# Reading a Binder Interface, One Mutation at a Time

The target is the DUF5641 domain-containing protein from the gambiae species complex; the sequence shown may be one domain of it. The binder is a minibinder of 86 residues.

Target sequence: MEVQYHRVENVKNSSMAVSNIRVAKINRNQHGLRGNLTFLKDIGNNYLLFTEIYHSSLGNNQFTRTPYKLPILGICDFNSYMLNEYRDYLEDVIENLPLDNECPIGARVLVVKDVIFDSNAWPQQGRPGLWKVEMKIVEALTSTNILELHFYINVYDY

Starting binder sequence: MELSKEGKIAYVAQALYAARKAAEEGEFSPENFSDDEYYKAVRKFFSAVGDPDVADLTPEEYDEIFKEAKKLVDKEDYKFLIKFIQ

Predicted complex (target, then binder):
């Protein structure tokens, strides 16, 4: 099973966070993420990361919401519990990656240089087609959306 | 596809845990939150992010789900923090 980034939509920016991340062709066989994710202010666990996962079996814009959920985590907890599994790799391809126990995460520009999707991270039972991961950063107690990205991922069955 | 009742309980528990932690750390919470305020804040969160598994619950269904989720968080039984929910 081969998994590749297809494209990214930068749906919402705010005075707290700005993204211009995009998909670029890195070489003949690989696509990766490039661009900047900027935190304009310090961001802590009062900001939650929320995802929703959709699938298009035809590879088109006809998406069905799936029951697959990632945990709802504060940004510091996401950094400590979710990113830490990939930290050795991410440190090579993202400048200014937060330290594993950093909270709050200080204002900075994360420079994303050719982040490739790890095909082994995709579930073996994941169906082929086009997948959309909607990712939102939301202030926990006000529910204010400060950043929203939509990642489109192609899954090929060989 | 819809989460099971147990999945909804776990999902609401995750949101409640995160909201309490955000308020306890105090950096962006303007107010002390009572249990009723967390009840409302968690429902508002799911409506704002557009998650129909929780946002479309009737008040009676949400009340039941939230009470069970609160028991998990109050007991500090963090099994609901499992990496993946269905």
């Amino acid at each position: 099973m081969e998994v590749q980034y297809h494209r990214v939509e930068n749906v919402k920016n705010s005075s707290m966070a700005v993204s211009n991340i995009r998909v670029a062709k890195i070489n003949r066989n690989q696509h990766g993420l490039r661009g900047n994710l900027t935190f304009l202010k310090d961001i802590g666990n009062n900001y939650l990361l929320f995802t929703e996962i959709y699938h298009s079996s035809l590879g088109n814009n006809q998406f069905t919401r799936t029951p697959y959920k990632l945990p709802i985590l504060g940004i510091c907890d996401f950094n400590s519990y979710m990113l830490n599994e990939y930290r050795d790799y991410l440190e090579d391809v993202i400048e200014n990656l937060p330290l594993d126990n950093e909270c709050p995460i200080g204002a900075r520009v994360l420079v994303v240089k050719d982040v490739i999707f790890d095909s082994n991270a995709w579930p073996q039972q994941g169906r082929p087609g086009l997948w959309k991961v909607e990712m939102k950063i939301v202030e926990a107690l006000t529910s204010t959306n400060i950043l929203e990205l939509h990642f489109y991922i192609n899954v090929y069955d060989y | 596809m819809e989460l099971s009742k147990e999945g909804k309980i776990a999902y609401v528990a995750q949101a409640l845990y995160a909201a309490r932690k955000a308020a306890e750390e105090g950096e962006f919470s303007p107010e002390n939150f009572s249990d009723d305020e967390y009840y409302k804040a968690v429902r508002k969160f799911f409506s704002a992010v557009g998650d129909p598994d929780v946002a479309d619950l009737t008040p009676e269904e949400y009340d039941e789900i939230f009470k069970e989720a609160k028991k998990l968080v109050d007991k500090e039984d963090y099994k609901f923090l499992i990496k993946f929910i269905q």

The site on the target mixes several kinds of surface. Strand residues L48, F50, V138 and helix residues A140 and L141 offer greasy contacts, with S143 and K136 nearby. A long loop from R65 to G74 brings positive charge at R65 and K69 and apolar surface at P67, L70, P71 and I72. Negative charge sits at E52, D77 and E85, and a polar loop runs through G44, N45 and N46.

The starting binder meets this surface with helix 1, helix 2, the loop leading into helix 3, and its two chain ends. Both the structures and the outcomes below are computed by a model, not measured, so whether any of these designs really binds is unknown. Each variant is compared with the running best, which at first is the starting design.

## The charged loop and the binder's ends

What happens if the binder takes M1L, D51Y and I82M together? In the running best, M1 pairs backbone to backbone with the target's R65 and rests against P67. D51 makes salt bridges with R65 and K69, touches F50, and lies near the like-charged E52. I82 only grazes P71.

Result: a large predicted loss, so the running best stays. The model gives no reliable placement for this variant, so its new contacts can't be read. D51Y removes a negative charge that faced two positive ones, which may contribute, but three mutations came together and none can be singled out.

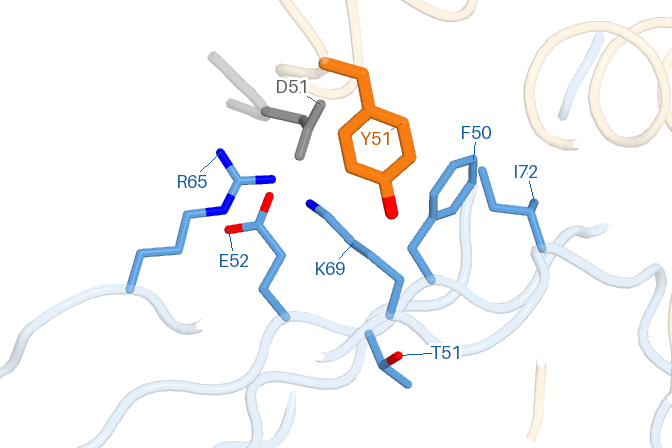
Close-up of D51Y, with the old side chain in gray, the new one in orange and target residues F50, T51, E52, R65, K69 and I72 in blue. These views use one predicted model apiece and draw its polar contacts as dashes; a bond that most other predictions lack is treated as absent in the text.

Now consider Y11F, D51R, D53Y and I82Y. Y11, on helix 1, lies against the target's F50, K69 and I72. D51 and D53 both form salt bridges with R65 and K69, and I82 has its slight touch on P71. Can the site accept this set?

Result: the combination is predicted to be severely damaging and is not carried forward. Again the pose is too uncertain to read. Two acids facing R65 and K69 are gone, one replaced by a positive charge, so repulsion is a plausible part of the loss. The separate effects remain unknown.

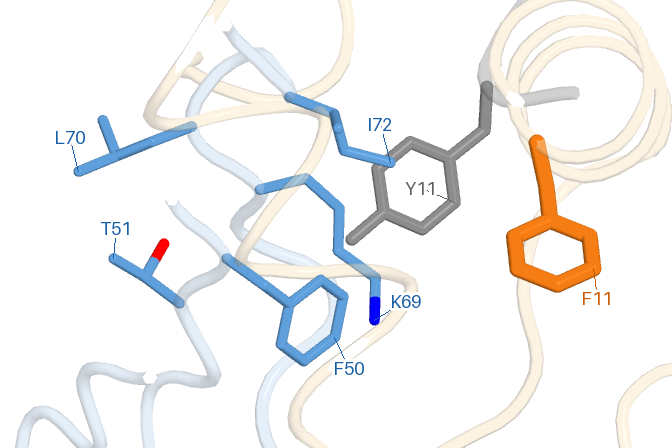
Close-up of Y11F, laid onto the earlier design's pose, with target residues F50, T51, K69, L70 and I72.

The next variant combines S29K, F45V, D53R and F84L. S29 has no steady target contact. F45, on helix 2, reaches L48, F50, I72 and V138, while its backbone hydrogen-bonds to S143. D53 holds its salt bridges to R65 and K69, and F84 near the C-terminus covers Y68. What does this exchange do?

Result: computed binding goes down by a wide margin, and the running best is kept. No trustworthy pose emerges. D53R puts positive charge opposite positive charge, a likely burden, though F45V and F84L also shrink apolar side chains and the variant can't separate these effects.

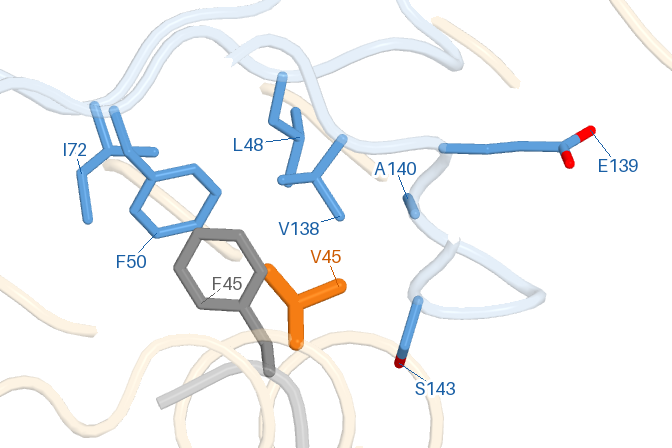
Close-up of F45V, with target residues L48, F50, I72, V138, E139, A140 and S143.

## The C-terminal tail and helix 1

K83L stands alone. K83 lies in the C-terminal loop and has only light contact with the target's K69, L70 and P71. Does it matter if its charge gives way to a greasy side chain?

Result: the mutation is predicted to be tolerated, with no clear change; the running best stays. L83 still grazes P71 but no longer reaches K69 or L70. Contacts this light probably contribute little either way.

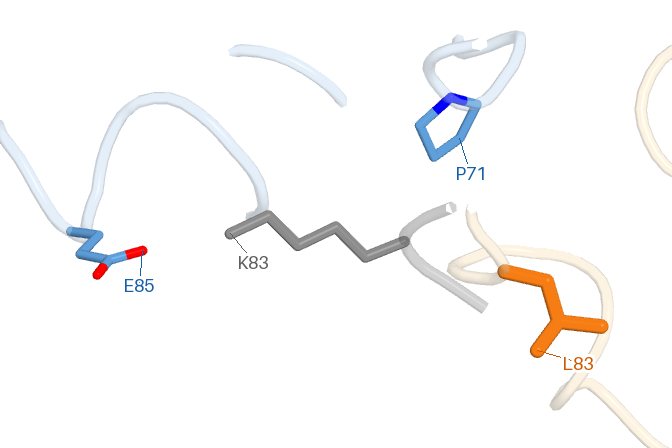
Close-up of K83L, with target residues P71 and E85.

D53E and K83S come next. D53 bridges to R65 and K69; K83 makes the same light contacts as before. Glutamate keeps the negative charge on a longer side chain, while serine is small and uncharged. Is keeping the charge enough?

Result: a predicted loss, and the variant is set aside. Its pose is not reliable enough to show whether E53 recovers the salt bridges. The longer side chain may fit less well, but K83S came with it, so the cause stays open.

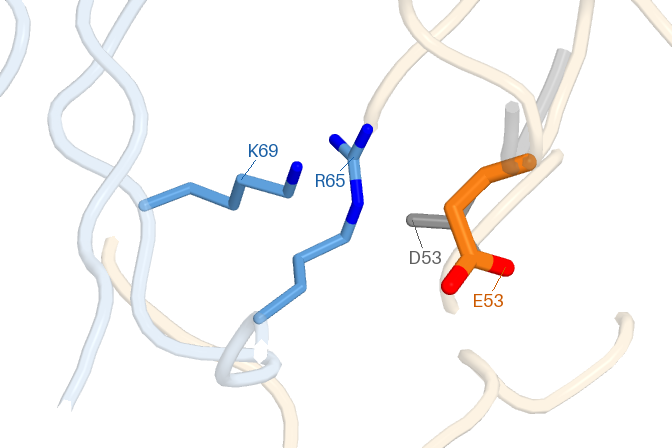
Close-up of D53E, with target residues R65 and K69.

A19R is a single mutation on helix 1. A19 is small and just reaches the target's L141. Could a long, positively charged side chain make more of this position?

Result: it is predicted to be very damaging, and the running best is unchanged. No dependable pose is available for R19. A bulky charge beside an apolar residue is probably hard to accommodate here.

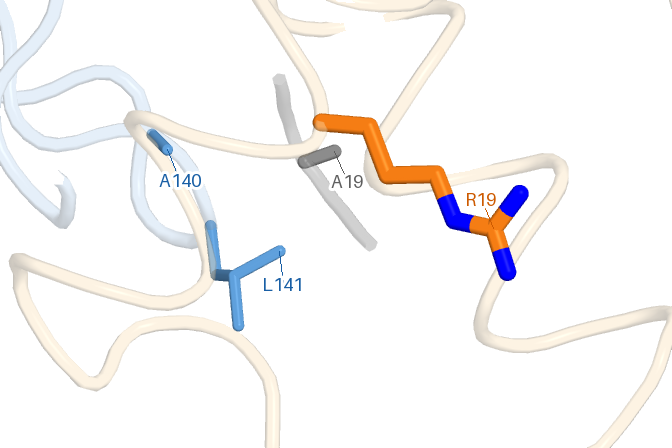
Close-up of A19R, laid onto the earlier design's pose, with target residues A140 and L141.

Q14R is also a single mutation. Q14 rests on P71, and its side chain hydrogen-bonds to the backbone of I72. What would arginine, larger and charged, do in its place?

Result: computed binding goes down, and Q14 remains. R14 still covers P71, but the hydrogen bond to I72 is gone. Elsewhere F84 gains K69, while K44 loses S143 and the backbone of F45 loses its hydrogen bond there. The missing bond at I72 is a likely part of the cost.

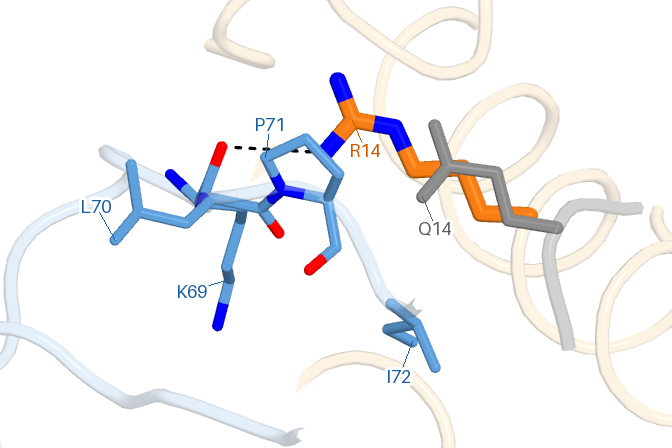
Close-up of Q14R, with target residues K69, L70, P71 and I72.

## Chain ends and helix 2

M1R, F46L and F84W touch three places at once. M1 pairs with the backbone of R65 and covers P67, F46 on helix 2 sits against I72, and F84 covers Y68. Will new charge at one end, a smaller apolar group in the middle and a larger aromatic at the other end suit the site?

Result: a predicted loss; the running best carries on. The new contacts can't be read with confidence. M1R sets a positive charge near R65, which may be unfavorable, but the other two mutations could matter as much.

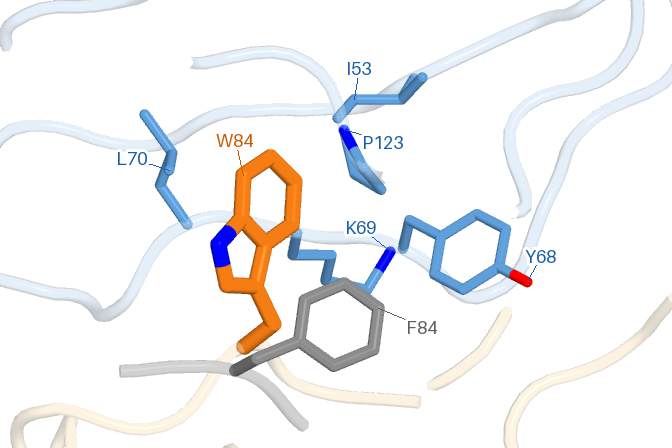
Close-up of F84W, with target residues I53, Y68, K69, L70 and P123.

Next, K44N and I85V are made together. K44 on helix 2 lies against S143. I85, near the C-terminus, pairs backbone to backbone with K69 and also covers it with its side chain. Can both be trimmed?

Result: the pair is predicted to be advantageous and becomes the running best. N44 now touches S143 only lightly, while V85 keeps both kinds of contact with K69. These contacts don't explain the gain, nor do they show which mutation brings it.

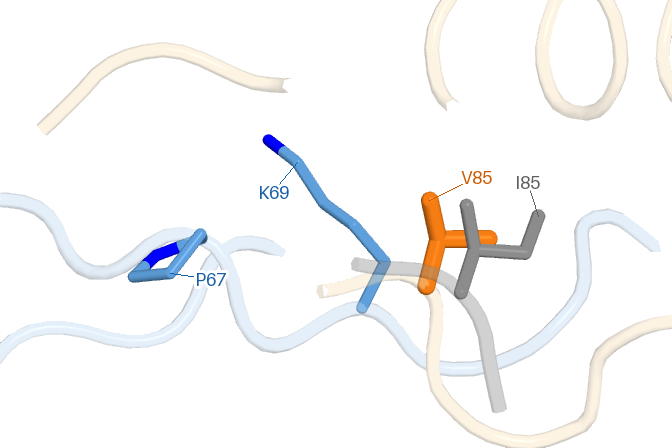
Close-up of I85V, with target residues P67 and K69.

Y17F removes just one hydroxyl group. On helix 1, Y17 has a slight contact with the target's acidic D77. Is that hydroxyl doing useful work?

Result: computed binding holds steady, so the running best is not replaced. F17 keeps the same slight contact with D77. The hydroxyl seems to matter little here.

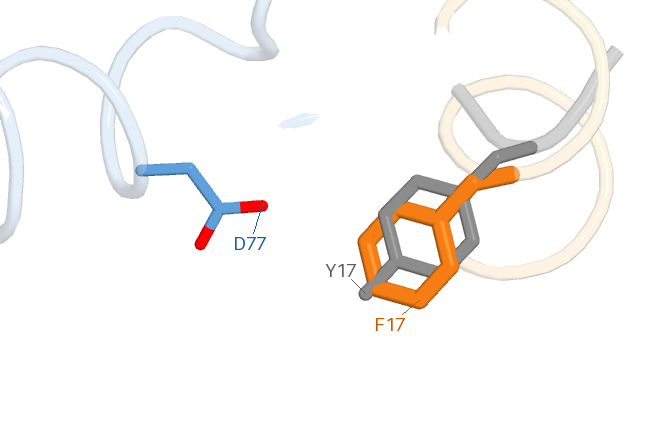
Close-up of Y17F, with target residue D77.

## The greasy center around F50

F45L is tried alone. F45 touches L48, F50, I72 and V138, and its backbone hydrogen-bonds to S143. Leucine is still greasy but smaller and not aromatic. Does the center of the interface need the ring?

Result: a predicted gain, and L45 joins the running best. L45 touches L48, F50 and A140, giving up I72, V138 and the backbone bond to S143. Nearby, F46 gains F50 and V49 gains K136, while Y11 loses F50. The smaller side chain may let its neighbors settle better, though the contact changes run both ways.

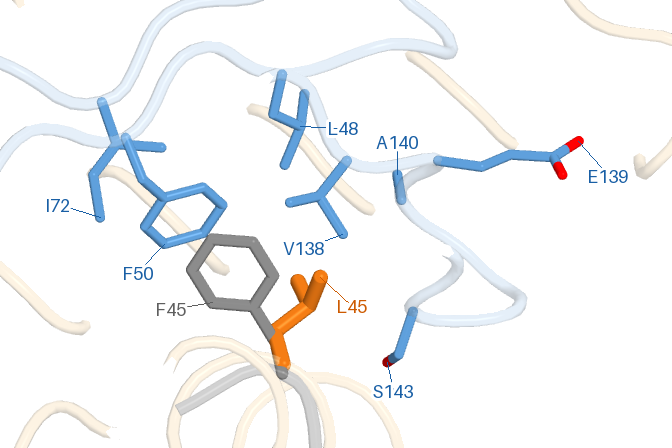
Close-up of F45L, with target residues L48, F50, I72, V138, E139, A140 and S143.

Four mutations follow: Y11L, A41M, V49A and D51M. Y11 now covers K69 and I72. A41 on helix 2 has no steady contact. V49 touches F50 and K136, with a backbone hydrogen bond to K136. D51 has a salt bridge with K69 but lies near E52, also negative. What comes of swapping an aromatic, a charge and two small apolar groups?

Result: computed binding goes up, and all four mutations are carried forward. L11 keeps K69 and I72, M41 reaches L141, and A49 keeps F50 and the backbone bond. M51 covers F50, E52 and K69. A15 gains I72 and Q86 gains Y68, while L3 loses K69 and F33 loses L141. Removing the like charge near E52 may help, but the gain belongs to the set.

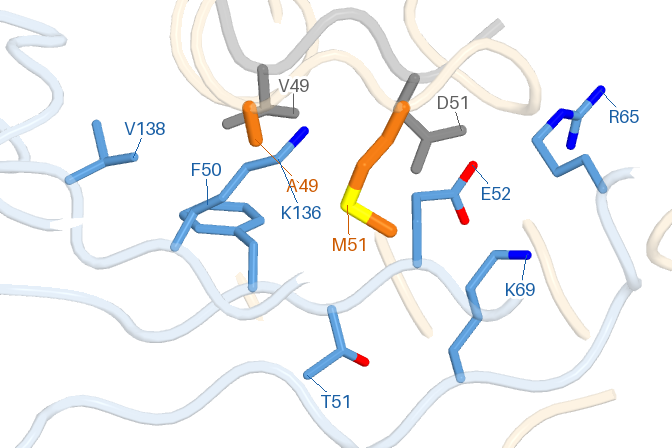
Close-up of D51M and V49A, with target residues F50, T51, E52, R65, K69, K136 and V138.

## The N45 loop and the Y68 edge

E25F and P52A address separate edges. E25 at the end of helix 1 hydrogen-bonds to N45, and P52 at the start of helix 3 sits against R65. Can a large aromatic replace the polar contact, and can alanine stand in for proline?

Result: no clear change, and the running best remains. F25 covers G44, N46, C103 and P104 but gives up the bond to N45; A52 still meets R65. F33 regains L141 and D53 gains packing on R65, while A15 loses I72, K21 loses D77 and F46 loses F50. New apolar contact may be offset by these losses.

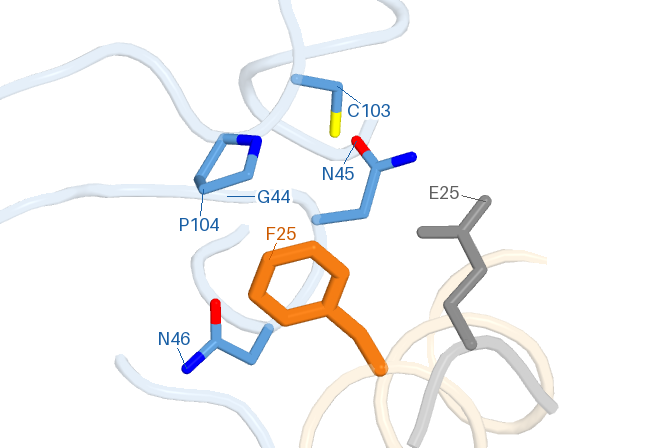
Close-up of E25F, with target residues G44, N45, N46, C103 and P104.

N44D and Q86N come as a pair. N44 has its light touch on S143, and Q86 at the C-terminus covers Y68. Does a negative charge at one position, or a shorter amide at the other, change the balance?

Result: the pair is predicted to be tolerated, with no gain to carry forward. D44 and N86 keep the contacts of the residues they replace. F33 gains L141 and L45 gains V138, yet the overall prediction barely moves.

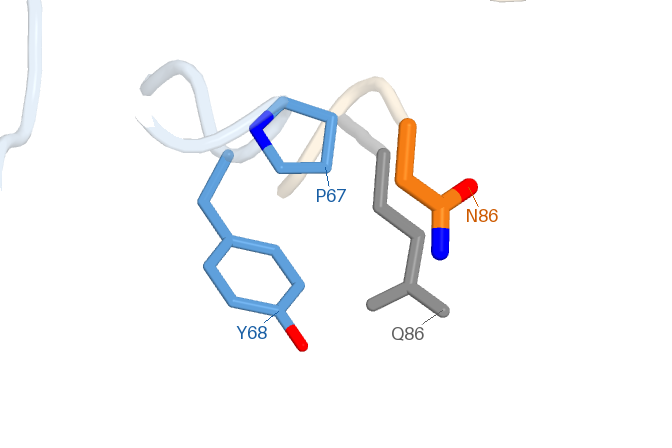
Close-up of Q86N, with target residues P67 and Y68.

## Helix 1 against K69 and I72, and the nearby loops

L11Q and A49V are tested together. L11 covers K69 and I72. A49 touches F50, and its backbone bonds to K136. Would a polar side chain at 11 and a slightly larger one at 49 serve better?

Result: a predicted loss, so L11 and A49 stay. Q11 still meets K69 and I72, and V49 adds contact with K136. L3 gains K69 and F33 gains L141, but F46 loses F50 and M51 loses K69. A polar group against I72 may be the weaker match, though A49V can't be excluded as the cause.

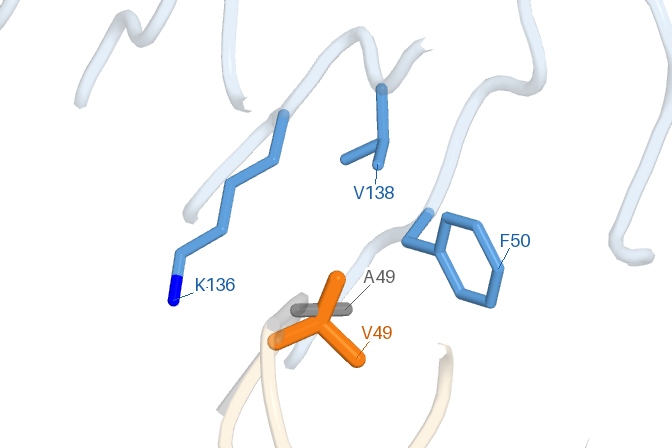
Close-up of A49V, with target residues F50, K136 and V138.

The next set is K5R, E25Q and E27M. K5 has no steady target contact, E25 hydrogen-bonds to N45, and E27 lightly touches N46. Does this polar loop favor losing two negative charges?

Result: the set is predicted to be advantageous and becomes the running best. Q25 keeps the hydrogen bond to N45, and M27 settles against G44 and N46. R5 still has no steady contact. A22 gains N45, F33 gains L141 and L45 gains V138. The fuller contact from M27 plausibly helps, but credit can't be divided.

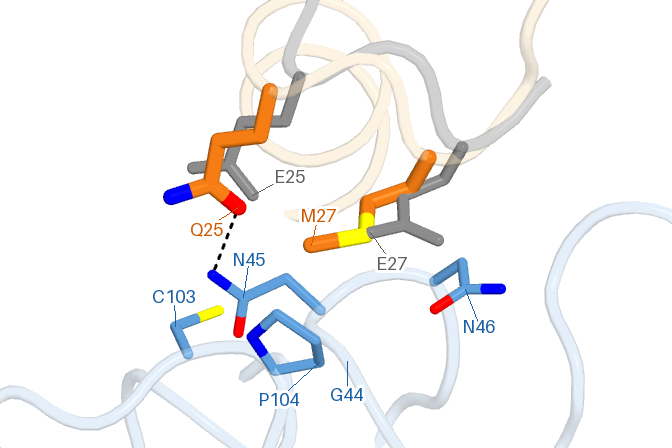
Close-up of E27M and E25Q, with target residues G44, N45, N46, C103 and P104.

L11H returns to helix 1, this time alone. L11 covers K69 and I72. Histidine is a ring again, but a polar one. Can it take over?

Result: computed binding goes down, and leucine is retained. H11 meets the same two residues. Elsewhere L3 gains K69, M51 gains T51 and V85 gains Y68, but F84 loses L70 and V85 loses both its backbone pairing and its packing with K69. Histidine's polarity probably suits I72 less well.

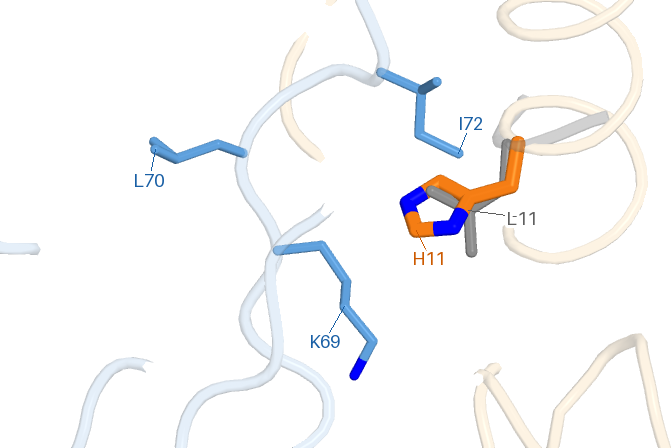
Close-up of L11H, with target residues K69, L70 and I72.

P30I and Y78D both fall in loops with no steady target contact. Can mutations away from the interface still shift the prediction?

Result: no clear change, and the running best stands. I30 and D78 make no steady contact either. Q14 loses its packing on I72, without a visible effect on the outcome.

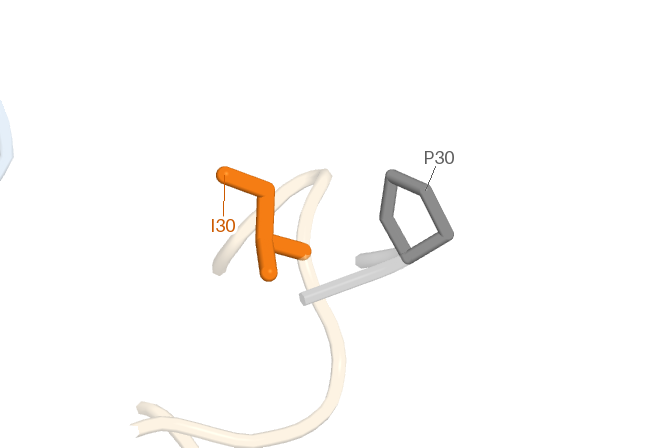
Close-up of P30I, where no target residue is close enough to be drawn.

## The whole interface and what it asks for

That was the last trial. The overall best is the variant that brought in K5R, E25Q and E27M, on top of K44N, I85V, F45L, Y11L, A41M, V49A and D51M. It is predicted to be far better than the starting design, with a confident modelled interface.

Final binder sequence: MELSREGKIALVAQALYAARKAAEQGMFSPENFSDDEYYKMVRNLFSAAGMPDVADLTPEEYDEIFKEAKKLVDKEDYKFLIKFVQ

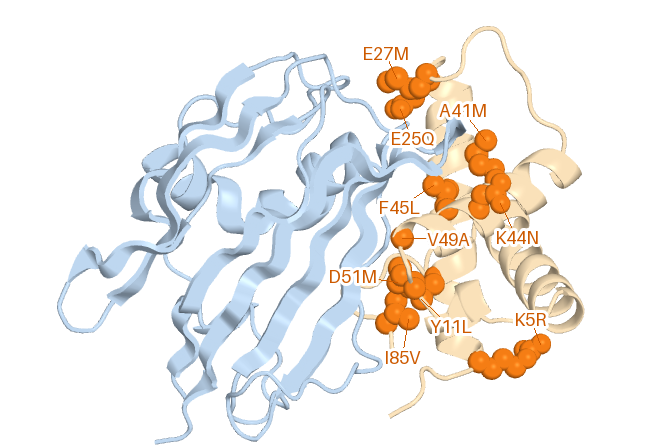
The whole final complex, with the target in pale blue, the binder in pale orange, and side chains that differ from the start as orange spheres.

The predictions favor a greasy center. Binder L45 and F46 meet the target around F50, I72, V138 and A140, with L11 covering I72 and K69. At 45, leucine is favored over phenylalanine by a clean single comparison. At 11, histidine alone is worse than leucine, and glutamine also loses, though in company. An apolar side chain is therefore the safer choice there; whether leucine itself beats the original tyrosine was never isolated.

Around R65 and K69, the predictions favor keeping D53, which bridges to both in the final model. Each replacement tried there came in a losing set, so this advice is cautious. At 51, methionine arrived with a gain, while tyrosine and arginine came in losing sets. A negative charge at 51 is evidently not essential, since the best design lacks it.

On helix 1, Q14 deserves protection for its side-chain hydrogen bond to the backbone of I72, and A19 should stay small, because arginine at either position is predicted to be damaging. Near N45, a side chain at 25 that can hydrogen-bond and a methionine at 27 are part of the best design, although phenylalanine at 25 was tolerated alongside P52A.

At the edges there is more freedom: Y17F and K83L each leave the prediction about where it was. The backbone pairing of V85 with K69 looks worth keeping. Above all, the predictions warn against polar groups facing I72 and bulky charge beside L141, and they caution against positive charge near R65 and K69, where the evidence comes only from combined mutations.